Substitutions in a nanobody against an XRE family regulator

The starting design is a 121-residue nanobody modelled with all three CDR loops against a largely helical surface of its target, an XRE family transcriptional regulator from Thermoanaerobacter. The structures and the effects of each substitution are computed, not measured.

Target sequence: MDGFYSDLEAFGEELKNIRKSLGLSQSDVTEQVFISRDTLRKFENGKVIPKQETLDLLSHLYECKSIASSSHSQTRGTVPFI

Starting nanobody: QVQLVESGGGLVQPGGSLRLSCAASGITFRIYLTGWYRQAPGKQRELVARSFSERLTLYADSVKGRFTISRDNDKSTVYLQMNSLKPEDTAVYYCNIFYYDEDVNSIRESWGQGTQVTVSS

This is the structural model for those sequences.
Amino acid sequence: MDGFYSDLEAFGEELKNIRKSLGLSQSDVTEQVFISRDTLRKFENGKVIPKQETLDLLSHLYECKSIASSSHSQTRGTVPFI
Amino acid sequence: QVQLVESGGGLVQPGGSLRLSCAASGITFRIYLTGWYRQAPGKQRELVARSFSERLTLYADSVKGRFTISRDNDKSTVYLQMNSLKPEDTAVYYCNIFYYDEDVNSIRESWGQGTQVTVSS
């Protein structure tokens, strides 16, 4: 049991790191993806496994923001995670 | 759990190139996150490149423009193309993946054993 939570927590932390590396708040994400801020927090804390459709939507949003960030926007740390 | 096998490391002169491979055996699942990390002697492991789904790729500043992560989902393999190598790139390189494990209905993380890259003049 605890091993699964550890891997899921690591996955959630990586999702959070991706969002932060793009300079996005949780509200910035939930305005574009049809989930609540509490739900996104649960994903990033490893409490809930995102459905595949939700992961695809997040991936698409983050790809769009990554392209925009290369044109003069601030990102935290480097393009990869801090 | 899925087992990962890294290959493609070796000794190369500065300015040279290497292509690392990370093959997942016995799987037909979607890889959610994959990445390459490296650890030089006496240093902490650091992220080099990350691929989220098939669309988003992110790189450490120290390798941006020189390294490219890619994947071949049909072969369940992740690659790291390393060009313009520098002595500072000398490290053991590790790949990892996050995937959905249907046996436990959860996301699992697997790491490779590491492959040595040495850049020496």

Numbering is sequential along each chain, and residues are the nanobody's unless labelled as the target's. CDR1 lies against target F11, E14, Q52 and L55. CDR2 stretches from target E14 and I18 to Y62 and E63, while CDR3 covers target F4, D7, L8, F11 and the loop residue I49. Each mutant is compared with the parent sequence, meaning the best design so far.

We begin with R50K+F98Y. R50 in CDR2 forms a salt bridge with target E14, and F98 in CDR3 rests on target A10, F11 and E14. The predicted affinity of this mutant trails that of the parent sequence. Lysine keeps the bridge and tyrosine the same neighbours, but F52 loses target L58 and Y62, so small changes here may disturb packing elsewhere.

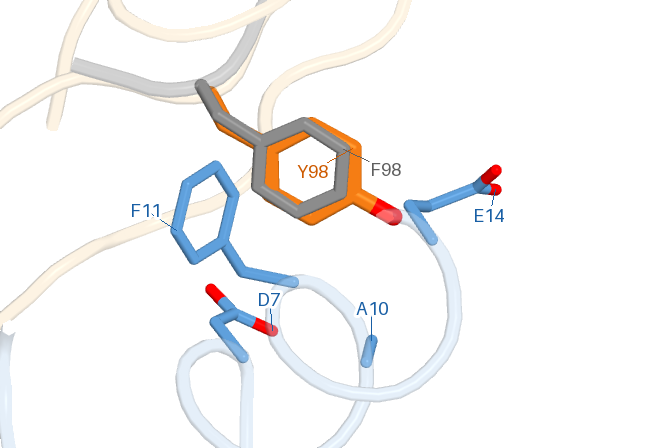
F98Y beside target D7, A10, F11 and E14, with the old side chain gray, the new one orange and target residues blue. Only one of the repeated predictions is pictured each time, with dashes for its possible hydrogen bonds; the description keeps to bonds found in a majority of the models.

In L58H+R108Y, the CDR2 leucine being replaced touches target I18 and P80, and the CDR3 arginine lies on target F4 and pairs with D7. Modelled binding falls far below the parent's. No reliable pose emerges, so losing the charge pair is only a possible cause.

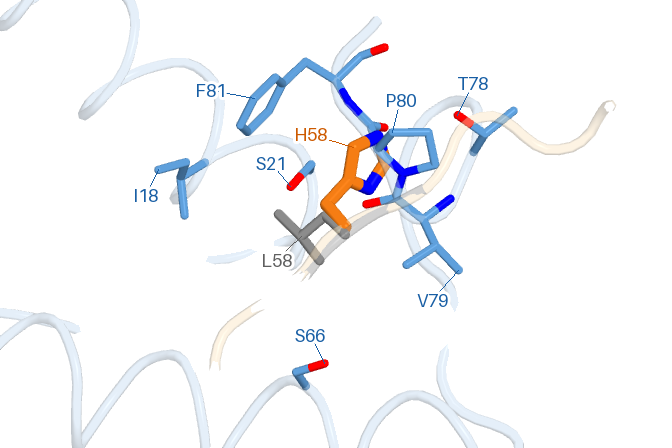
L58H laid onto the earlier design's pose, near target I18, S21 and P80.

F52H+N105V changes a CDR2 ring that contacts target L15, I18, L55, L58, S59 and Y62, and a CDR3 residue that only grazes target I49. The predicted effect on binding is negative. The nanobody shifts, histidine retains just target I18 and S59, and valine stays peripheral. A smaller, more polar ring probably suits this mostly hydrophobic patch less well.

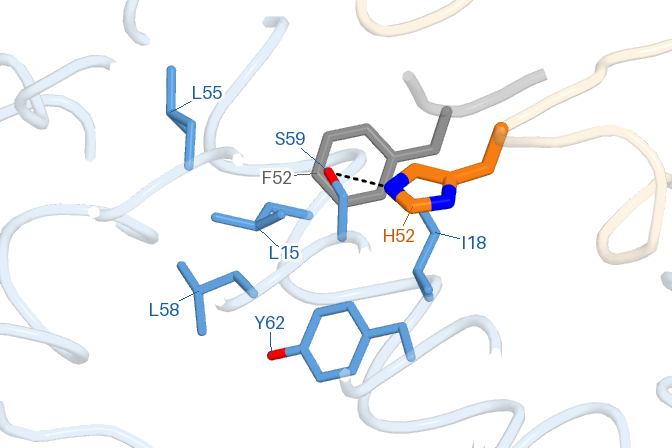
F52H among target L15, I18, S59 and Y62.

Next is L33I+E109V. L33 in CDR1 leans on target F11 and E14. E109 in CDR3 hydrogen bonds to target D7 through its backbone, with the two negative side chains close together. The computed affinity exceeds the parent's, and this mutant becomes the parent sequence. Isoleucine stays on target F11, and valine preserves the backbone bond. Relief of charge repulsion is a plausible reason, although either substitution could contribute.

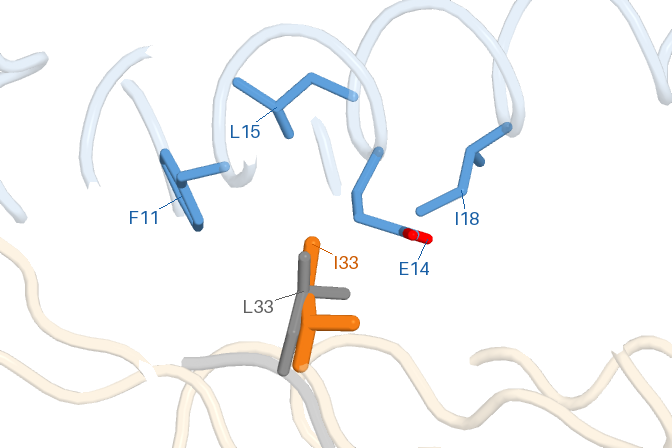
L33I beside target F11, E14 and L15.

F52H+R55T alters two CDR2 residues: the ring on the patch around target I18, and an arginine that lies along target S59 and H60 and pairs with E63. In the prediction, this mutant greatly underperforms the parent. The pose moves and threonine hardly reaches the target. Histidine's hydrogen bond to target S59 apparently cannot make up for the lost packing and salt bridge.

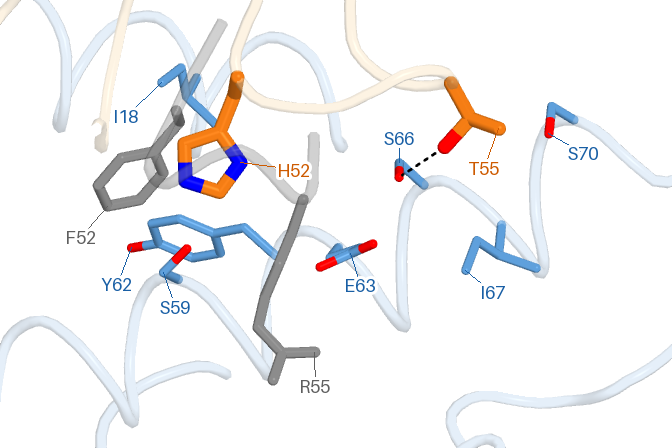
F52H+R55T with target I18, S59, Y62 and E63.

I33L+V109T restores leucine where isoleucine touches target F11, and replaces the valine against target D7. The expected effect on binding is strongly negative. Leucine contacts target F11 and E14, and threonine keeps the backbone bond, so the contacts offer little explanation. Since threonine is uncharged too, avoiding repulsion at 109 is evidently not enough by itself.

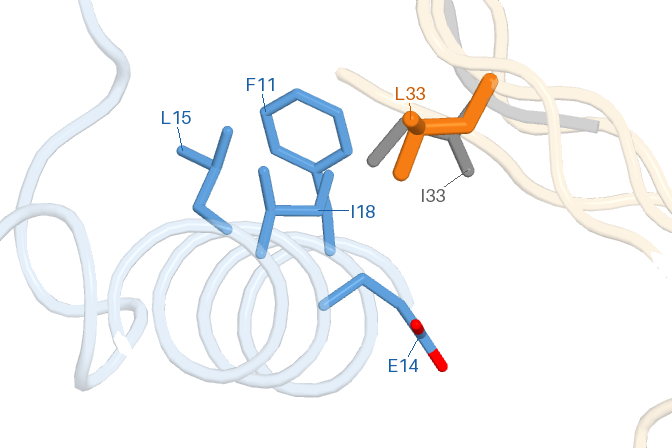
I33L near target F11, E14 and L15.

R55M+L58N replaces the arginine paired with target E63 and the leucine resting on target I18. Predicted affinity is lower than the parent's. Methionine still touches target E63 but cannot form a salt bridge, and asparagine merely brushes target I18 and S21. Either loss could be responsible.

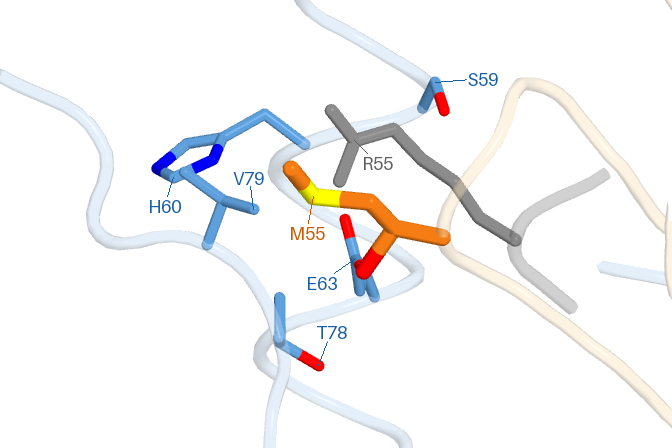
R55M beside target S59, H60 and E63.

L56M+L58I exchanges two CDR2 leucines, which contact target Y62 and I18 respectively. The mutant is modelled to bind less well than the parent. Both contacts survive, and methionine adds target E63 and S66, while R55 leaves target S59. Touching more residues need not mean a better fit.

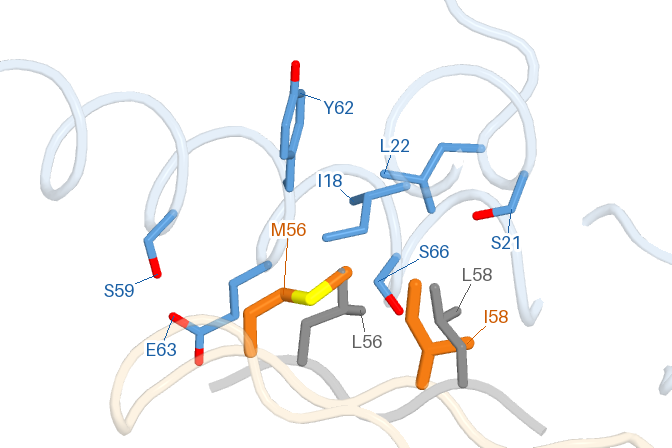
L56M+L58I with target I18, Y62, E63 and S66.

V104T+I107L takes us to CDR3, where V104 lies on target F4 and I107 sits among target L8, F11 and I49. The computed effect is a large loss of binding. The complex has no dependable pose. Added polarity at 104 or altered branching at 107 may fit these hydrophobic neighbours poorly.

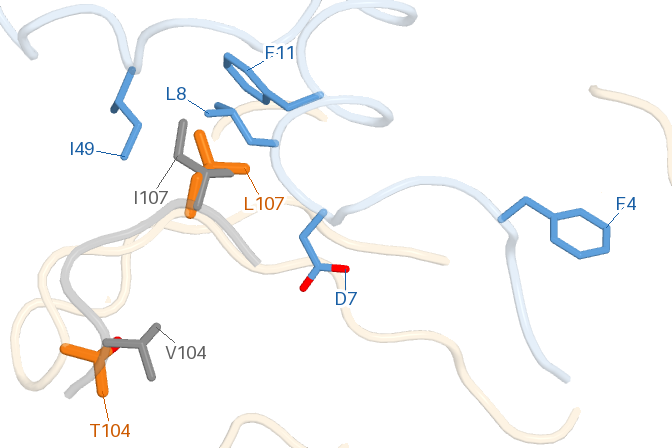
V104T+I107L near target F4, L8, F11 and I49.

R108Y+V109T changes both residues facing target D7: the arginine that pairs with it and also touches target F4, and the valine whose backbone bonds to it. Predicted affinity falls far short of the parent's. Threonine holds the backbone bond, but tyrosine scarcely meets target D7. The missing salt bridge is a likely cost, though V109T also appears in an earlier large loss.

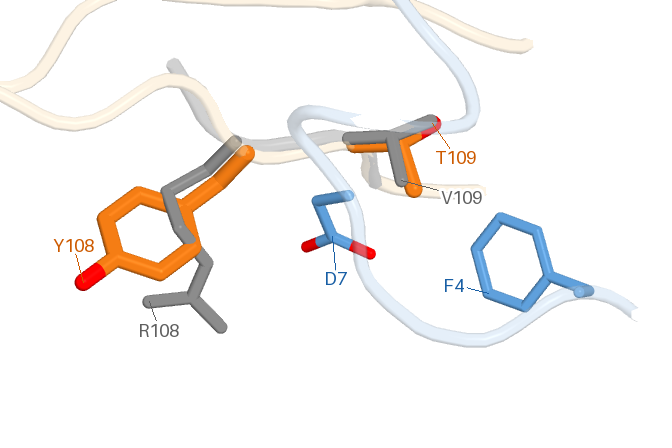
R108Y+V109T beside target F4 and D7.

In R30I+F52N, the original CDR1 arginine touches target Q52 and pairs with D56, while F52 covers the patch around target I18. Modelled binding is much poorer than the parent's. The nanobody shifts, and both new side chains make only glancing contact. Giving up a charge pair and a large ring together probably leaves too little to hold this side.

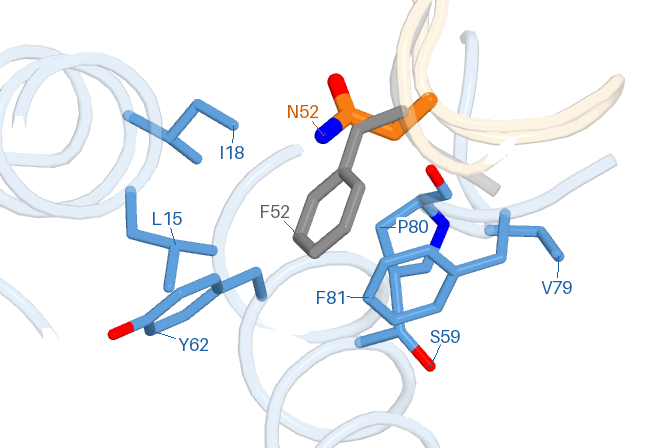
F52N near target L15, I18, S59 and Y62.

Y32L+F52Y changes the same ring, along with a CDR1 tyrosine that lies on target F11 and L55 and hydrogen bonds to Q52. The predicted effect is positive, and both substitutions enter the parent sequence. Leucine keeps the two hydrophobic contacts. In a shifted pose, Y52 gives up much of the old patch but holds target I18 and hydrogen bonds to E14, while S53 bonds to target E63. Unlike histidine or asparagine, tyrosine offers a full-sized ring with a distant hydroxyl, which may explain the gain, though Y32L could share the credit.

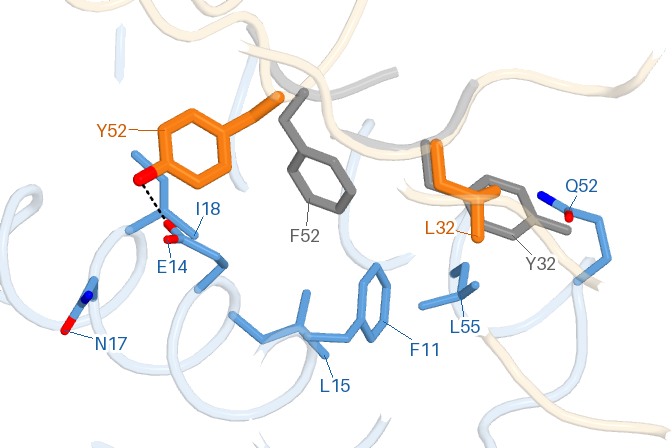
Y32L+F52Y with target F11, E14, I18 and L55.

L32T+N105Y replaces the leucine on target F11 and L55 and the asparagine at the fringe of target I49. Expected affinity is far below the parent's. Threonine reaches target F11 but not L55, and tyrosine gains no real contact. Position 32 may need enough hydrophobic bulk to span both.

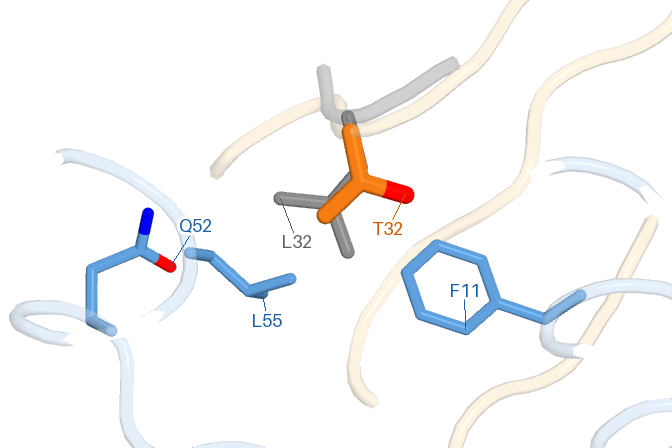
L32T beside target F11, Q52 and L55.

S106D+I107A alters a CDR3 serine against target F4 and the isoleucine among target L8, F11 and I49. This mutant is predicted to bind far more weakly than the parent. Its placement is too uncertain to read contacts from. Alanine would remove most of a hydrophobic side chain, and aspartate would put a charge beside an aromatic ring.

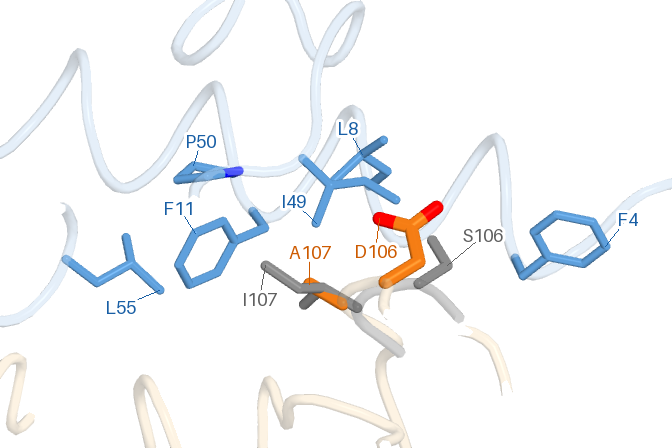
S106D+I107A laid onto the earlier design's pose, near target F4, L8, F11 and I49.

S53Y+I107P changes that isoleucine again, together with the CDR2 serine that hydrogen bonds to target E63. The modelled effect is strongly negative. The pose shifts, tyrosine lies on target S59 without the serine's bond, and proline keeps target L8 and F11 but loses I49. Proline also restricts the backbone, which may distort CDR3.

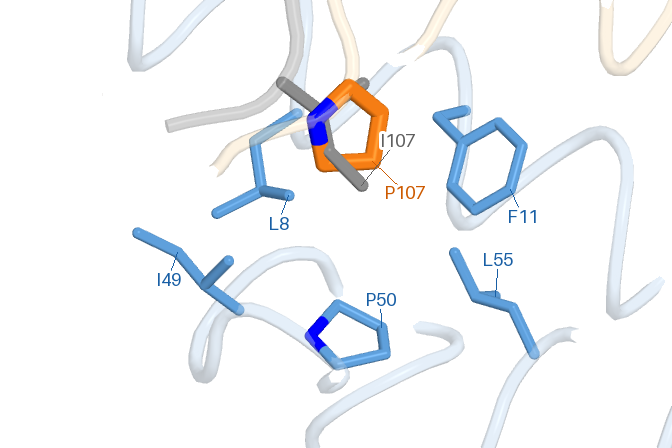
I107P among target L8, F11 and I49.

L58T+Y100R replaces two residues now at the margin: L58 just brushes target I18, and Y100 in CDR3 just brushes target I49. The predicted affinity surpasses the parent's, so this becomes the parent sequence. Threonine has no consistent contact, whereas arginine hydrogen bonds to target Q52 and the backbone of target P50. These new bonds are the likelier source of the gain, although the substitutions are not tested separately.

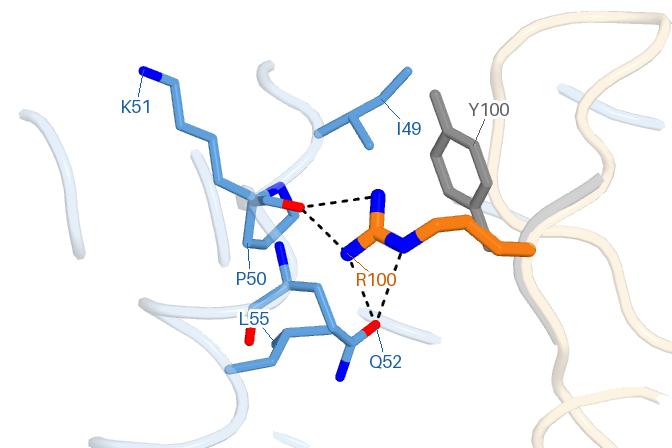
Y100R beside target I49, P50 and Q52.

R50H+R55K exchanges the arginine paired with target E14 and the one resting on target E63. Computed binding roughly matches the parent's, and the parent is retained. Histidine hydrogen bonds to target E14, and lysine still touches target E63. In this setting, a hydrogen bond seems able to stand in for the salt bridge.

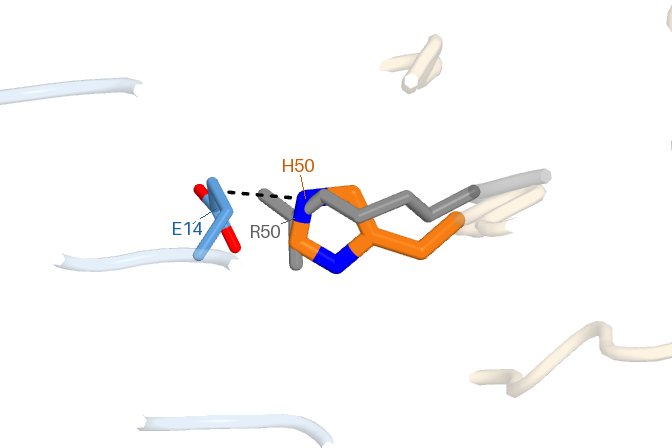
R50H next to target E14.

In I33L+I107F, the first isoleucine contacts target F11 and E14, and the second target L8, F11 and I49. The predicted effect is a steep drop in binding. Leucine keeps the same neighbours, while phenylalanine trades target I49 for P50 and L55, and R108 loses its salt bridge to target D7. The larger ring may displace the loop, but I33L also figures in an earlier large loss.

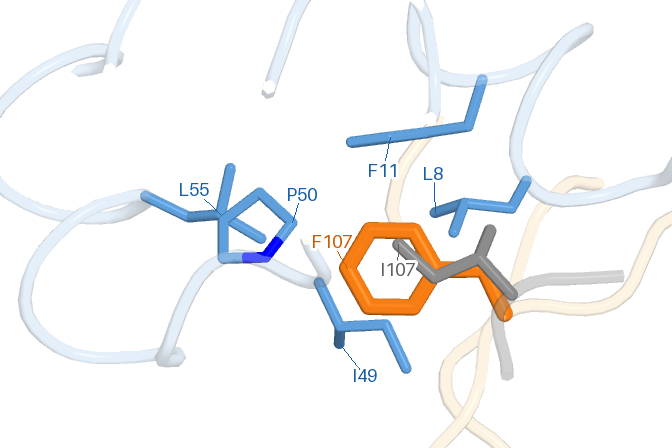
I107F among target L8, F11, I49, P50 and L55.

R50Y+F98K replaces the arginine paired with target E14 and the ring on target A10, F11 and E14. Expected affinity trails the parent's by a wide margin. Both new residues touch the same neighbours, but the pose shifts and the salt bridges to target E14 and D7 disappear. Tyrosine supplies no replacement hydrogen bond, and a charged lysine probably suits target A10 and F11 poorly.

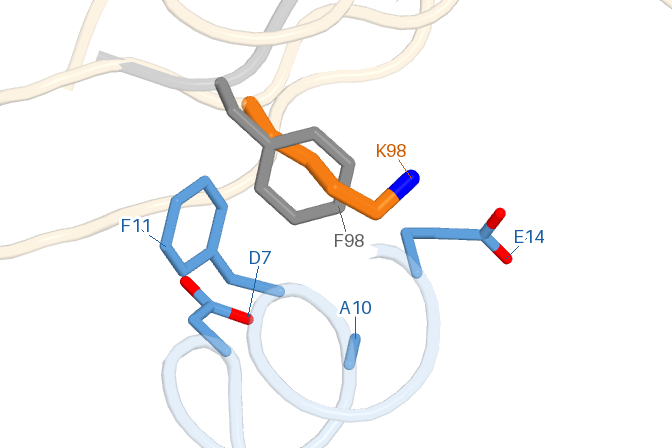
F98K beside target A10, F11 and E14.

The best design carries Y32L+L33I+F52Y+L58T+Y100R+E109V. It has a confidently modelled interface and is predicted to bind far better than the starting nanobody.

Final nanobody: QVQLVESGGGLVQPGGSLRLSCAASGITFRILITGWYRQAPGKQRELVARSYSERLTTYADSVKGRFTISRDNDKSTVYLQMNSLKPEDTAVYYCNIFYRDEDVNSIRVSWGQGTQVTVSS

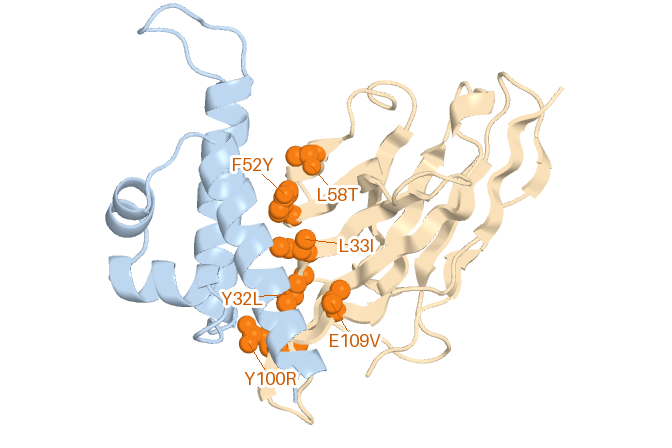
The whole final complex, with the target pale blue, the nanobody pale orange and side chains that differ from the start as orange spheres.

For this target, the predictions favor a hydrophobic cluster around target F11, formed by L32, I33, F98 and I107. Isoleucine looks especially well suited to 107, since every mutant replacing it fares far worse. Position 52 favors a large aromatic ring against target I18, with tyrosine also bonding to target E14, and L56 covers target I18 and Y62.

Around this core, the predictions favor polar partners: R108 for target D7, arginine or histidine at 50 for target E14, R30 for target D56, S53 for target E63, and R100 for target P50 and Q52. Valine is preferred at 109, where the backbone bonds to target D7. They disfavor an acid or threonine at 109, smaller polar residues at 32 and 52, a charge at 98, and tyrosine at 108. Because substitutions come in pairs throughout, each of these preferences remains an inference.